Editing a nanobody against a Desulfovibrio YchJ-like protein

The starting design is a nanobody that lies side-on against its target, a YchJ-like middle NTF2-like domain-containing protein from Desulfovibrio, touching it with framework residues as well as all three CDR loops. Every structure and outcome here comes from computation, and none has been measured in the lab.

Target sequence: MTMPDTERIESTPELENTAACPCGSGKSYEECCAPYHEEKCWPQDTLTMLRTRYCAYAVGAWDYLEKTAWQSEDEEPVTAEMLKERSEGIDWLGLSILQSGRDEEEGCDYVDYMAAYVVDGVAREIGEHAYFKTVEDKLYYTGGVPLVREPVRREAPKVGRNDPCPCGSGKKYKKCCGKNA

Starting nanobody: QVQLQESGGGLVQAGESLRLSCAASGGTSSIKYMGWFRQAPGKEREFVASISVSDGSTYAMDFVKGRFTISRDNSKNTLYLQMNSLKPEDTAVYYCAAIRRGRSRGSGGQLVYWGQGTQVTVSS

Folding the sequences together gives this model.
């Protein structure tokens, strides 16, 4: 596969050869998610929004996460400081985007994804049917509901309804990835 | 500084097995996790499985659970992916990855390094 014409800057060969974006695009962080985290551009589609937000959790771009989330009046506001604090001790392993589209009943766009992470030495997986909407010509993440997967015959520990959401949204599990049970 | 080289890909029939290898070299002492990703034609790159360098615990995504096993030979800095019961849907370029703690990046707690990829083709 021939890569796009864009290449890394040649001033740091080790980083150029191996520093890839955590979102899994195959591009370097500097060429992929960094411009969004540095507010040089704004995501124009849901897949880009999802990938840049996942990457923000991995690299610690907390202000970006705050700015790209729509803050509902009937929910507690989520700040960069809260996201940073609630993300302590979480190592992200990877992202898998399953599908995306338009949710006609909700009147908004969605992305279904799975992400794997480690917390307290235990690997876990979270899935979300994430919603997005455009407000004043800017796209925002507006929350989501959990994706329900087939039960594993040997069950892993489950997240309680009132536990902090493992995705790092800053919401309780029942209000985020556990909302639509 | 971390360099990753995959090998072991190839053409196999559905139901057969392959074992992928990834040799790691360079500044490997700060790697926290190693893992495998894959990218099928026309699809996004997706996470497959990982192993913790510190304690050897593993994780595999549900879509390969029970069929793929990740392992690591610490003495050789070599990562393996044993792929059993292969299906045509497993056809993809498989990438080795290493996740390490960031040192001098202002925004990051993690850095990711990729190999060049190795092709796996499963015919029916």
């Amino acid at each position: 596969m021939t890569m796009p014409d864009t290449e890394r800057i040649e001033s740091t060969p080790e980083l150029e050869n191996t520093a890839a974006c955590p979102c899994g695009s195959g591009k370097s962080y500097e060429e992929c998610c960094a411009p969004y985290h540095e507010e040089k551009c704004w995501p124009q589609d849901t897949l880009t929004m999802l990938r840049t937000r996942y990457c923000a959790y991995a690299v610690g771009a907390w202000d970006y996460l705050e700015k790209t989330a729509w803050q509902s009046e009937d929910e507690e506001p989520v700040t960069a400081e809260m996201l940073k604090e609630r993300s302590e001790g979480i190592d992200w392993l990877g992202l898998s985007i399953l599908q995306s589209g338009r949710d006609e009943e909700e009147g908004c766009d969605y992305v279904d994804y799975m992400a794997a992470y480690v917390v307290d030495g235990v690997a876990r997986e979270i899935g979300e049917h994430a919603y997005f909407k455009t407000v004043e010509d800017k796209l925002y993440y507006t929350g989501g509901v959990p994706l329900v997967r087939e039960p594993v015959r040997r069950e892993a520990p489950k997240v309680g309804r009132n536990d902090p959401c493992p995705c790092g949204s800053g919401k309780k599990y029942k209000k985020c990835c556990g909302k639509n049970a | 500084q971390v360099q990753l080289q995959e090998s072991g890909g190839g053409l196999v029939q559905a139901g057969e097995s392959l074992r992928l290898s990834c040799a790691a070299s360079g500044g490997t002492s700060s790697i926290k996790y190693m893992g495998w990703f894959r990218q099928a034609p026309g699809k996004e790159r997706e996470f497959v499985a990982s192993i913790s360098v510190s304690d050897g615990s593993t994780y595999a995504m549900d879509f390969v659970k029970g069929r793929f096993t990740i392992s690591r030979d610490n003495s050789k800095n070599t990562l393996y992916l044993q792929m059993n019961s292969l299906k045509p849907e497993d056809t993809a370029v498989y990438y080795c990855a290493a996740i390490r703690r960031g040192r001098s990046r202002g925004s990051g707690g993690q850095l990711v390094y990729w190999g060049q990829g190795t092709q796996v083709t499963v015919s029916s």

Residues are numbered sequentially along each chain, not by an antibody scheme. Much of the nanobody rests on the target's strands. In its framework, F47 covers target L93, G94 and A116, and E44 forms a salt bridge with target R51. In CDR1, K32 and Y33 meet target D91, while Y59 of CDR2 reaches target E125. CDR3 touches the target's N-terminal loop around A20 and a helix at V59. Each step edits the best design so far, called the incumbent.

What does Y33W + G109N do? Predicted affinity falls sharply. In the starting binder, Y33 hydrogen bonds to target D91 and rests against target L93 and V118, while G109 in CDR3 makes a backbone hydrogen bond with target V59. The variant cannot be placed reliably, so its contacts are unknown. Tryptophan may be too bulky for the tyrosine's site, or asparagine may disfavor a turn that glycine allows, but the two effects cannot be separated.

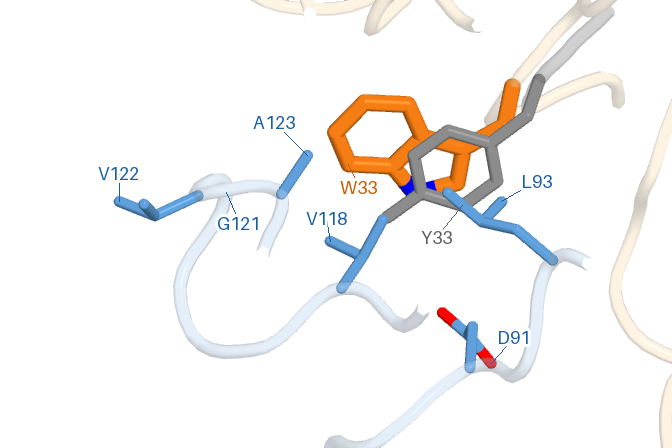
The Y33W site near target D91, L93 and V118, with the old side chain in gray, the new one in orange and target residues in blue. The close-ups each come from a single predicted structure, whose polar contacts are dashed; a bond that most other predictions lack is treated as absent in the text.

How does Y59I + V112I fare? Computed binding goes down, and the starting design stays. The binder's Y59 lies across target A116 and A123 and hydrogen bonds to target E125. V112 in CDR3 touches target P22 and bonds backbone to backbone with target A20. No dependable pose emerges after the edits. Isoleucine has nothing polar to offer the target's glutamate, which is one plausible cost, though the added bulk at 112 could also matter.

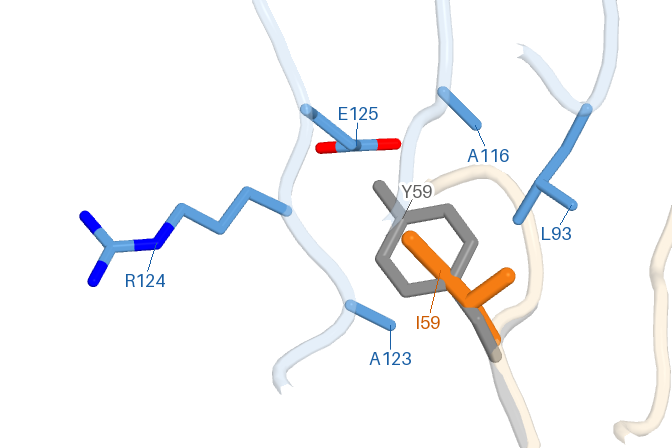
Y59I beside target L93, A116, A123 and E125.

What about R100Y + G102A, both in CDR3? Predicted affinity rises, and this pair is carried forward. Neither original residue has a steady contact, and the replacements only graze the target, Y100 at target L15 and A19, and A102 at target E16. More happens further along the loop: R105 settles against target Y29, Q110 meets target A58, and G108 gains a backbone hydrogen bond with target G60. The edits may work by favoring a different loop shape, although neither can take the credit alone.

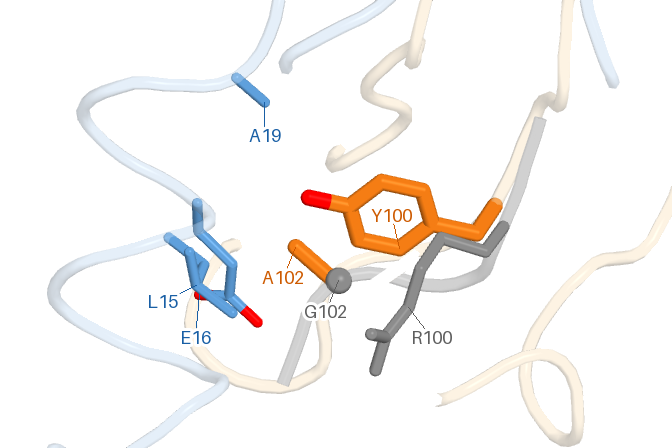
R100Y + G102A with target L15, E16 and A19.

What happens when Y100F removes that tyrosine's hydroxyl? Computed binding goes up, making this the incumbent. Where Y100 only brushed the surface, F100 sits against target L15, E16 and A19. The binder's Y113 also gains a hydrogen bond to the backbone of target L15, though V112 loses touch with target P22. In this version of the loop, the less polar ring seems to settle more easily against the leucine and alanine.

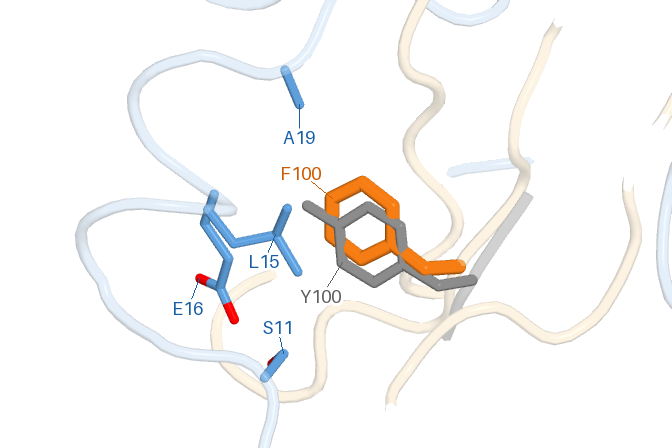
Y100F with target S11, L15, E16 and A19.

Where does S50W + Y59N in CDR2 lead? To a large fall in predicted affinity. The binder's S50 lies just within reach of target L93, and Y59 covers target A116, A123 and E125. The variant has no trustworthy placement. A tryptophan could crowd the space beside the leucine, and asparagine is probably too short to span the surface that tyrosine covers. Either or both could be responsible.

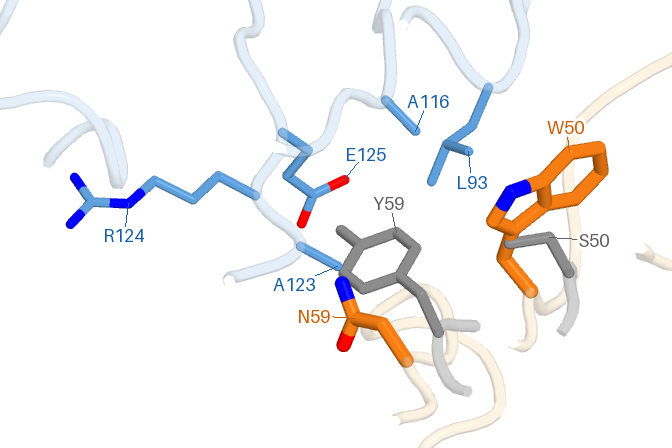
S50W + Y59N near target L93, A116, A123 and E125.

How does the design respond to L111R in CDR3? Its computed binding goes down. L111 nestles among target E16, A19, P22 and Y29, whereas R111 makes a salt bridge with target E16 and the pose shifts. The binder's A102 and S104 lose their own contacts with that glutamate, and F100 loses target A19. The new charge pair apparently does not repay the loss of a snug, largely nonpolar fit.

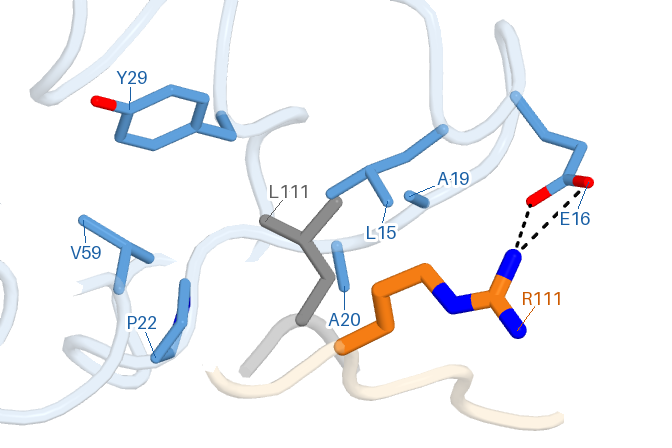
L111R among target L15, E16, A19, P22 and Y29.

What does the larger ring of F100W bring? Predicted affinity falls, so phenylalanine stays. F100 touches target L15, E16 and A19, but W100 holds no consistent contact. The binder's Y113 also loses its packing and hydrogen bond with target L15, although V112 regains target P22. The fused rings of tryptophan probably fit this spot less well than a single ring does.

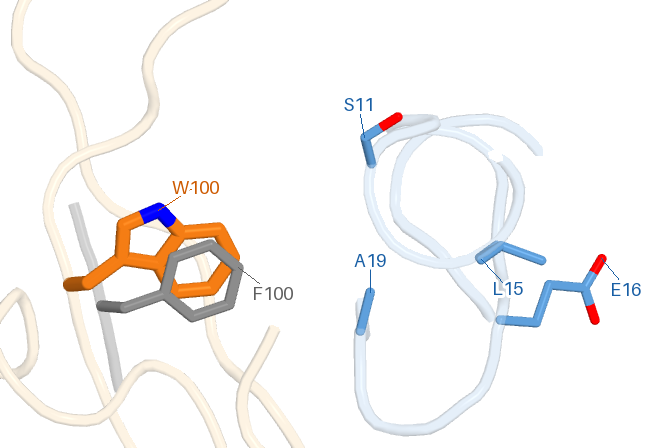
F100W with target S11, L15, E16 and A19.

And G108R, further along CDR3? Computed binding goes down. G108 skims target A58, V59, G60 and W62, while the arginine finds no lasting partner. Nearby, A102 and S104 let go of target E16, and R105 leaves target Y29. Glycine can adopt backbone angles that other residues resist, so replacing it may disturb the surrounding loop.

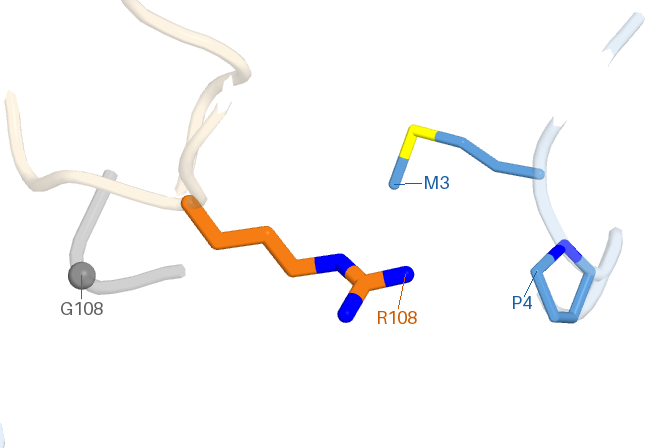
G108R with target M3 and P4, the old binder laid onto the new pose.

What comes of Y59N + Y113F? Predicted affinity falls steeply. In the incumbent, Y113 of CDR3 lies against target L15, T18 and A19, hydrogen bonding to the threonine and to the leucine's backbone, while Y59 bonds to target E125. The variant's pose is too uncertain to read. Phenylalanine keeps the ring but gives up any bonds made by the hydroxyl. Y59N has now appeared in two large losses, which makes it a suspect, but neither step isolates it.

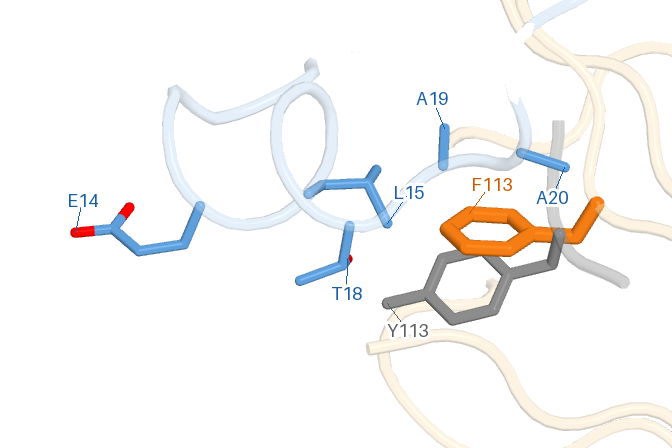
Y113F beside target L15, T18 and A19.

What is the effect of Y59K + L111Y? Computed binding goes up, and both edits join the incumbent. K59 replaces the tyrosine's hydrogen bond to target E125 with a salt bridge and lies against target L93 and A123. Lysine plausibly suits this site because it carries a positive charge on a long nonpolar stem. Y111 keeps the leucine's contacts with target P22 and Y29, and trades target E16 and A19 for L15 and V59.

Other CDR3 contacts change too. R103 gains a salt bridge with target E14 and a backbone hydrogen bond with target L15. Meanwhile R101 loses its salt bridge with target D91, F100 leaves target A19, and A102 leaves target E16. The gain cannot be assigned to either edit alone.

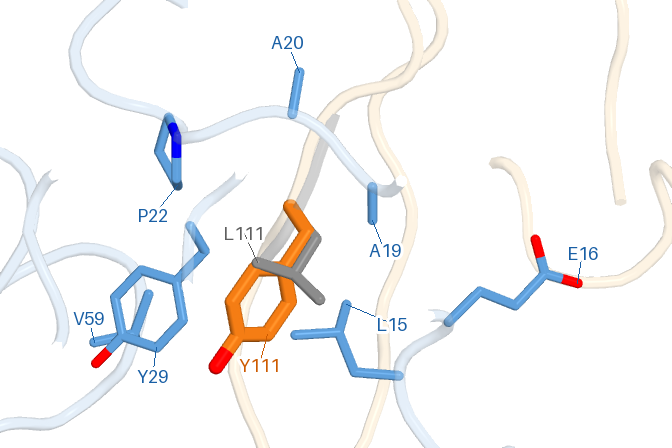
L111Y among target L15, P22, Y29 and V59.

How does A102G + Y113N turn out? There is a large fall in predicted affinity. A102 rests on target L15, and glycine, lacking the methyl group, makes no steady contact. Y113, which by now hydrogen bonds to target E16, becomes an asparagine that only grazes target T18 and A20. R103 loses its hold on target E14 and L15, while R101 returns to target D91. Together the edits appear to undo the loop arrangement gained in the previous step.

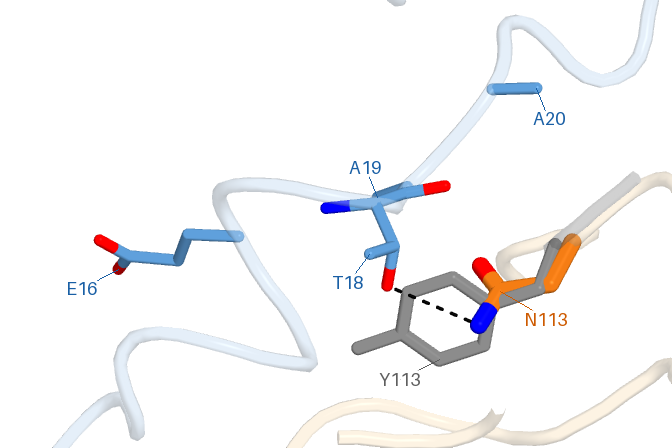
Y113N with target E16, T18, A19 and A20.

What does R105P do in the middle of CDR3? Computed binding goes down sharply. In the incumbent, R105 forms a salt bridge with E38 on a target helix, and with proline there the binder has no reliable pose. Proline removes the charge and also restricts the backbone, so even this single edit has more than one likely explanation.

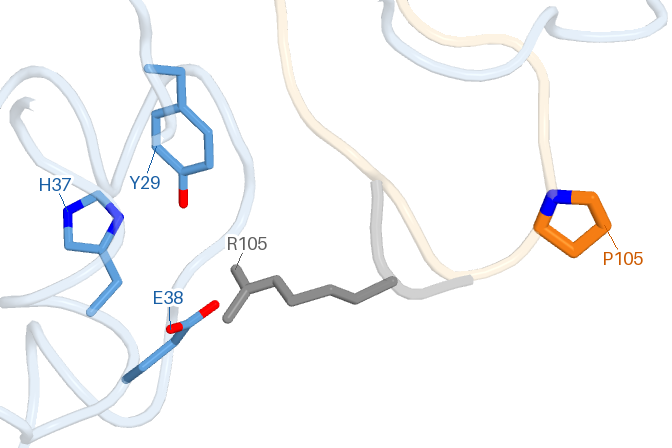
R105P near target Y29, H37 and E38, the variant laid onto the earlier design's pose.

What if F100Y puts the hydroxyl back? Predicted affinity rises by a large margin, and the variant becomes the incumbent. By this stage F100 rests only on target L15, and Y100 just brushes target L15 and A19. In the framework, W114 gains a hydrogen bond to the backbone of target C21 and leaves target A20. V112 loses its backbone bond to that alanine, and Q110 loses contact with target D91.

These contacts do not explain so large a gain. The opposite edit helped earlier, before Y59K + L111Y arrived, which suggests that the preferred ring at 100 depends on its surroundings.

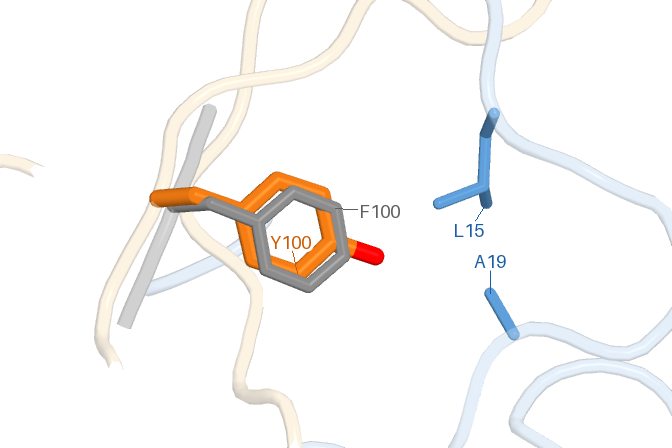
F100Y beside target L15 and A19.

How does R105V + Y111F compare? Computed binding goes down a long way. The incumbent's R105 pairs with target E38, and Y111 sits among target L15, P22, Y29 and V59. The variant cannot be positioned with any confidence. Valine, like proline before it, removes the positive charge, which fits the idea that the salt bridge matters. The missing hydroxyl at 111 may contribute as well.

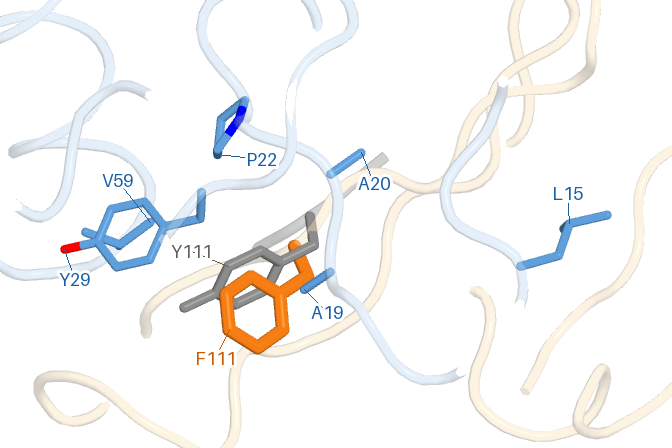
Y111F among target L15, P22, Y29 and V59.

What happens with Y33K in CDR1? Predicted affinity falls heavily, and the incumbent stands. Y33 hydrogen bonds to target D91 while covering target L93 and V118. Lysine could in principle pair with the aspartate, but no convincing pose results. Taken with the earlier loss involving tryptophan, this suggests that the site favors tyrosine's particular combination of ring size and hydroxyl.

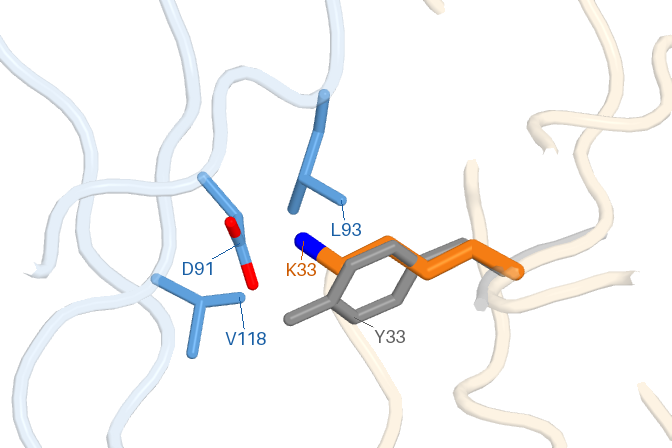
Y33K with target D91, L93 and V118, the variant laid onto the earlier design's pose.

The best design overall carries Y59K + R100Y + G102A + L111Y. Its predicted affinity is far above that of the starting nanobody, and its interface is modelled with confidence.

Final nanobody: QVQLQESGGGLVQAGESLRLSCAASGGTSSIKYMGWFRQAPGKEREFVASISVSDGSTKAMDFVKGRFTISRDNSKNTLYLQMNSLKPEDTAVYYCAAIYRARSRGSGGQYVYWGQGTQVTVSS

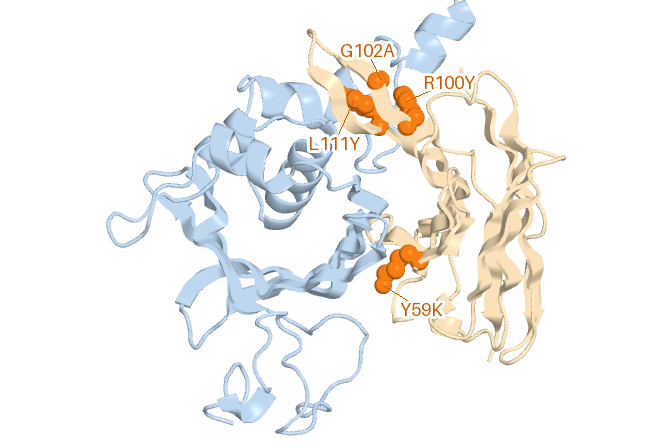
The whole final complex, with the target in pale blue, the binder in pale orange and the side chains that differ from the start as orange spheres.

Along the target's strands, the predictions favor nonpolar cover for L93 and its neighbors, with polar partners for the charges around it. In the binder, that means tyrosine at 33 and, at 59, a side chain that both packs and reaches target E125, as lysine does in the best design. K32, F37, E44, F47 and M61 also carry this face in the models, though no edit tests them.

In CDR3, the predictions favor a single aromatic ring at 100, with tyrosine preferred in the final setting. They also favor alanine at 102 against target L15 and tyrosine at 111 against target P22, Y29 and V59, though each arrived with another edit. Arginines at 103 and 105 supply partners for target E14 and E38, and glycine at 108 and tyrosine at 113 look worth keeping.

The clearest things to avoid are lysine at 33, tryptophan at 100, proline at 105 and arginine at 108 or 111, each of which lowers predicted affinity alone. Isoleucine and asparagine at 59 also look unfavorable, on the weaker evidence of paired edits. Positive charge seems to suit this target where it reaches an acidic residue while leaving the packing and loop shape intact.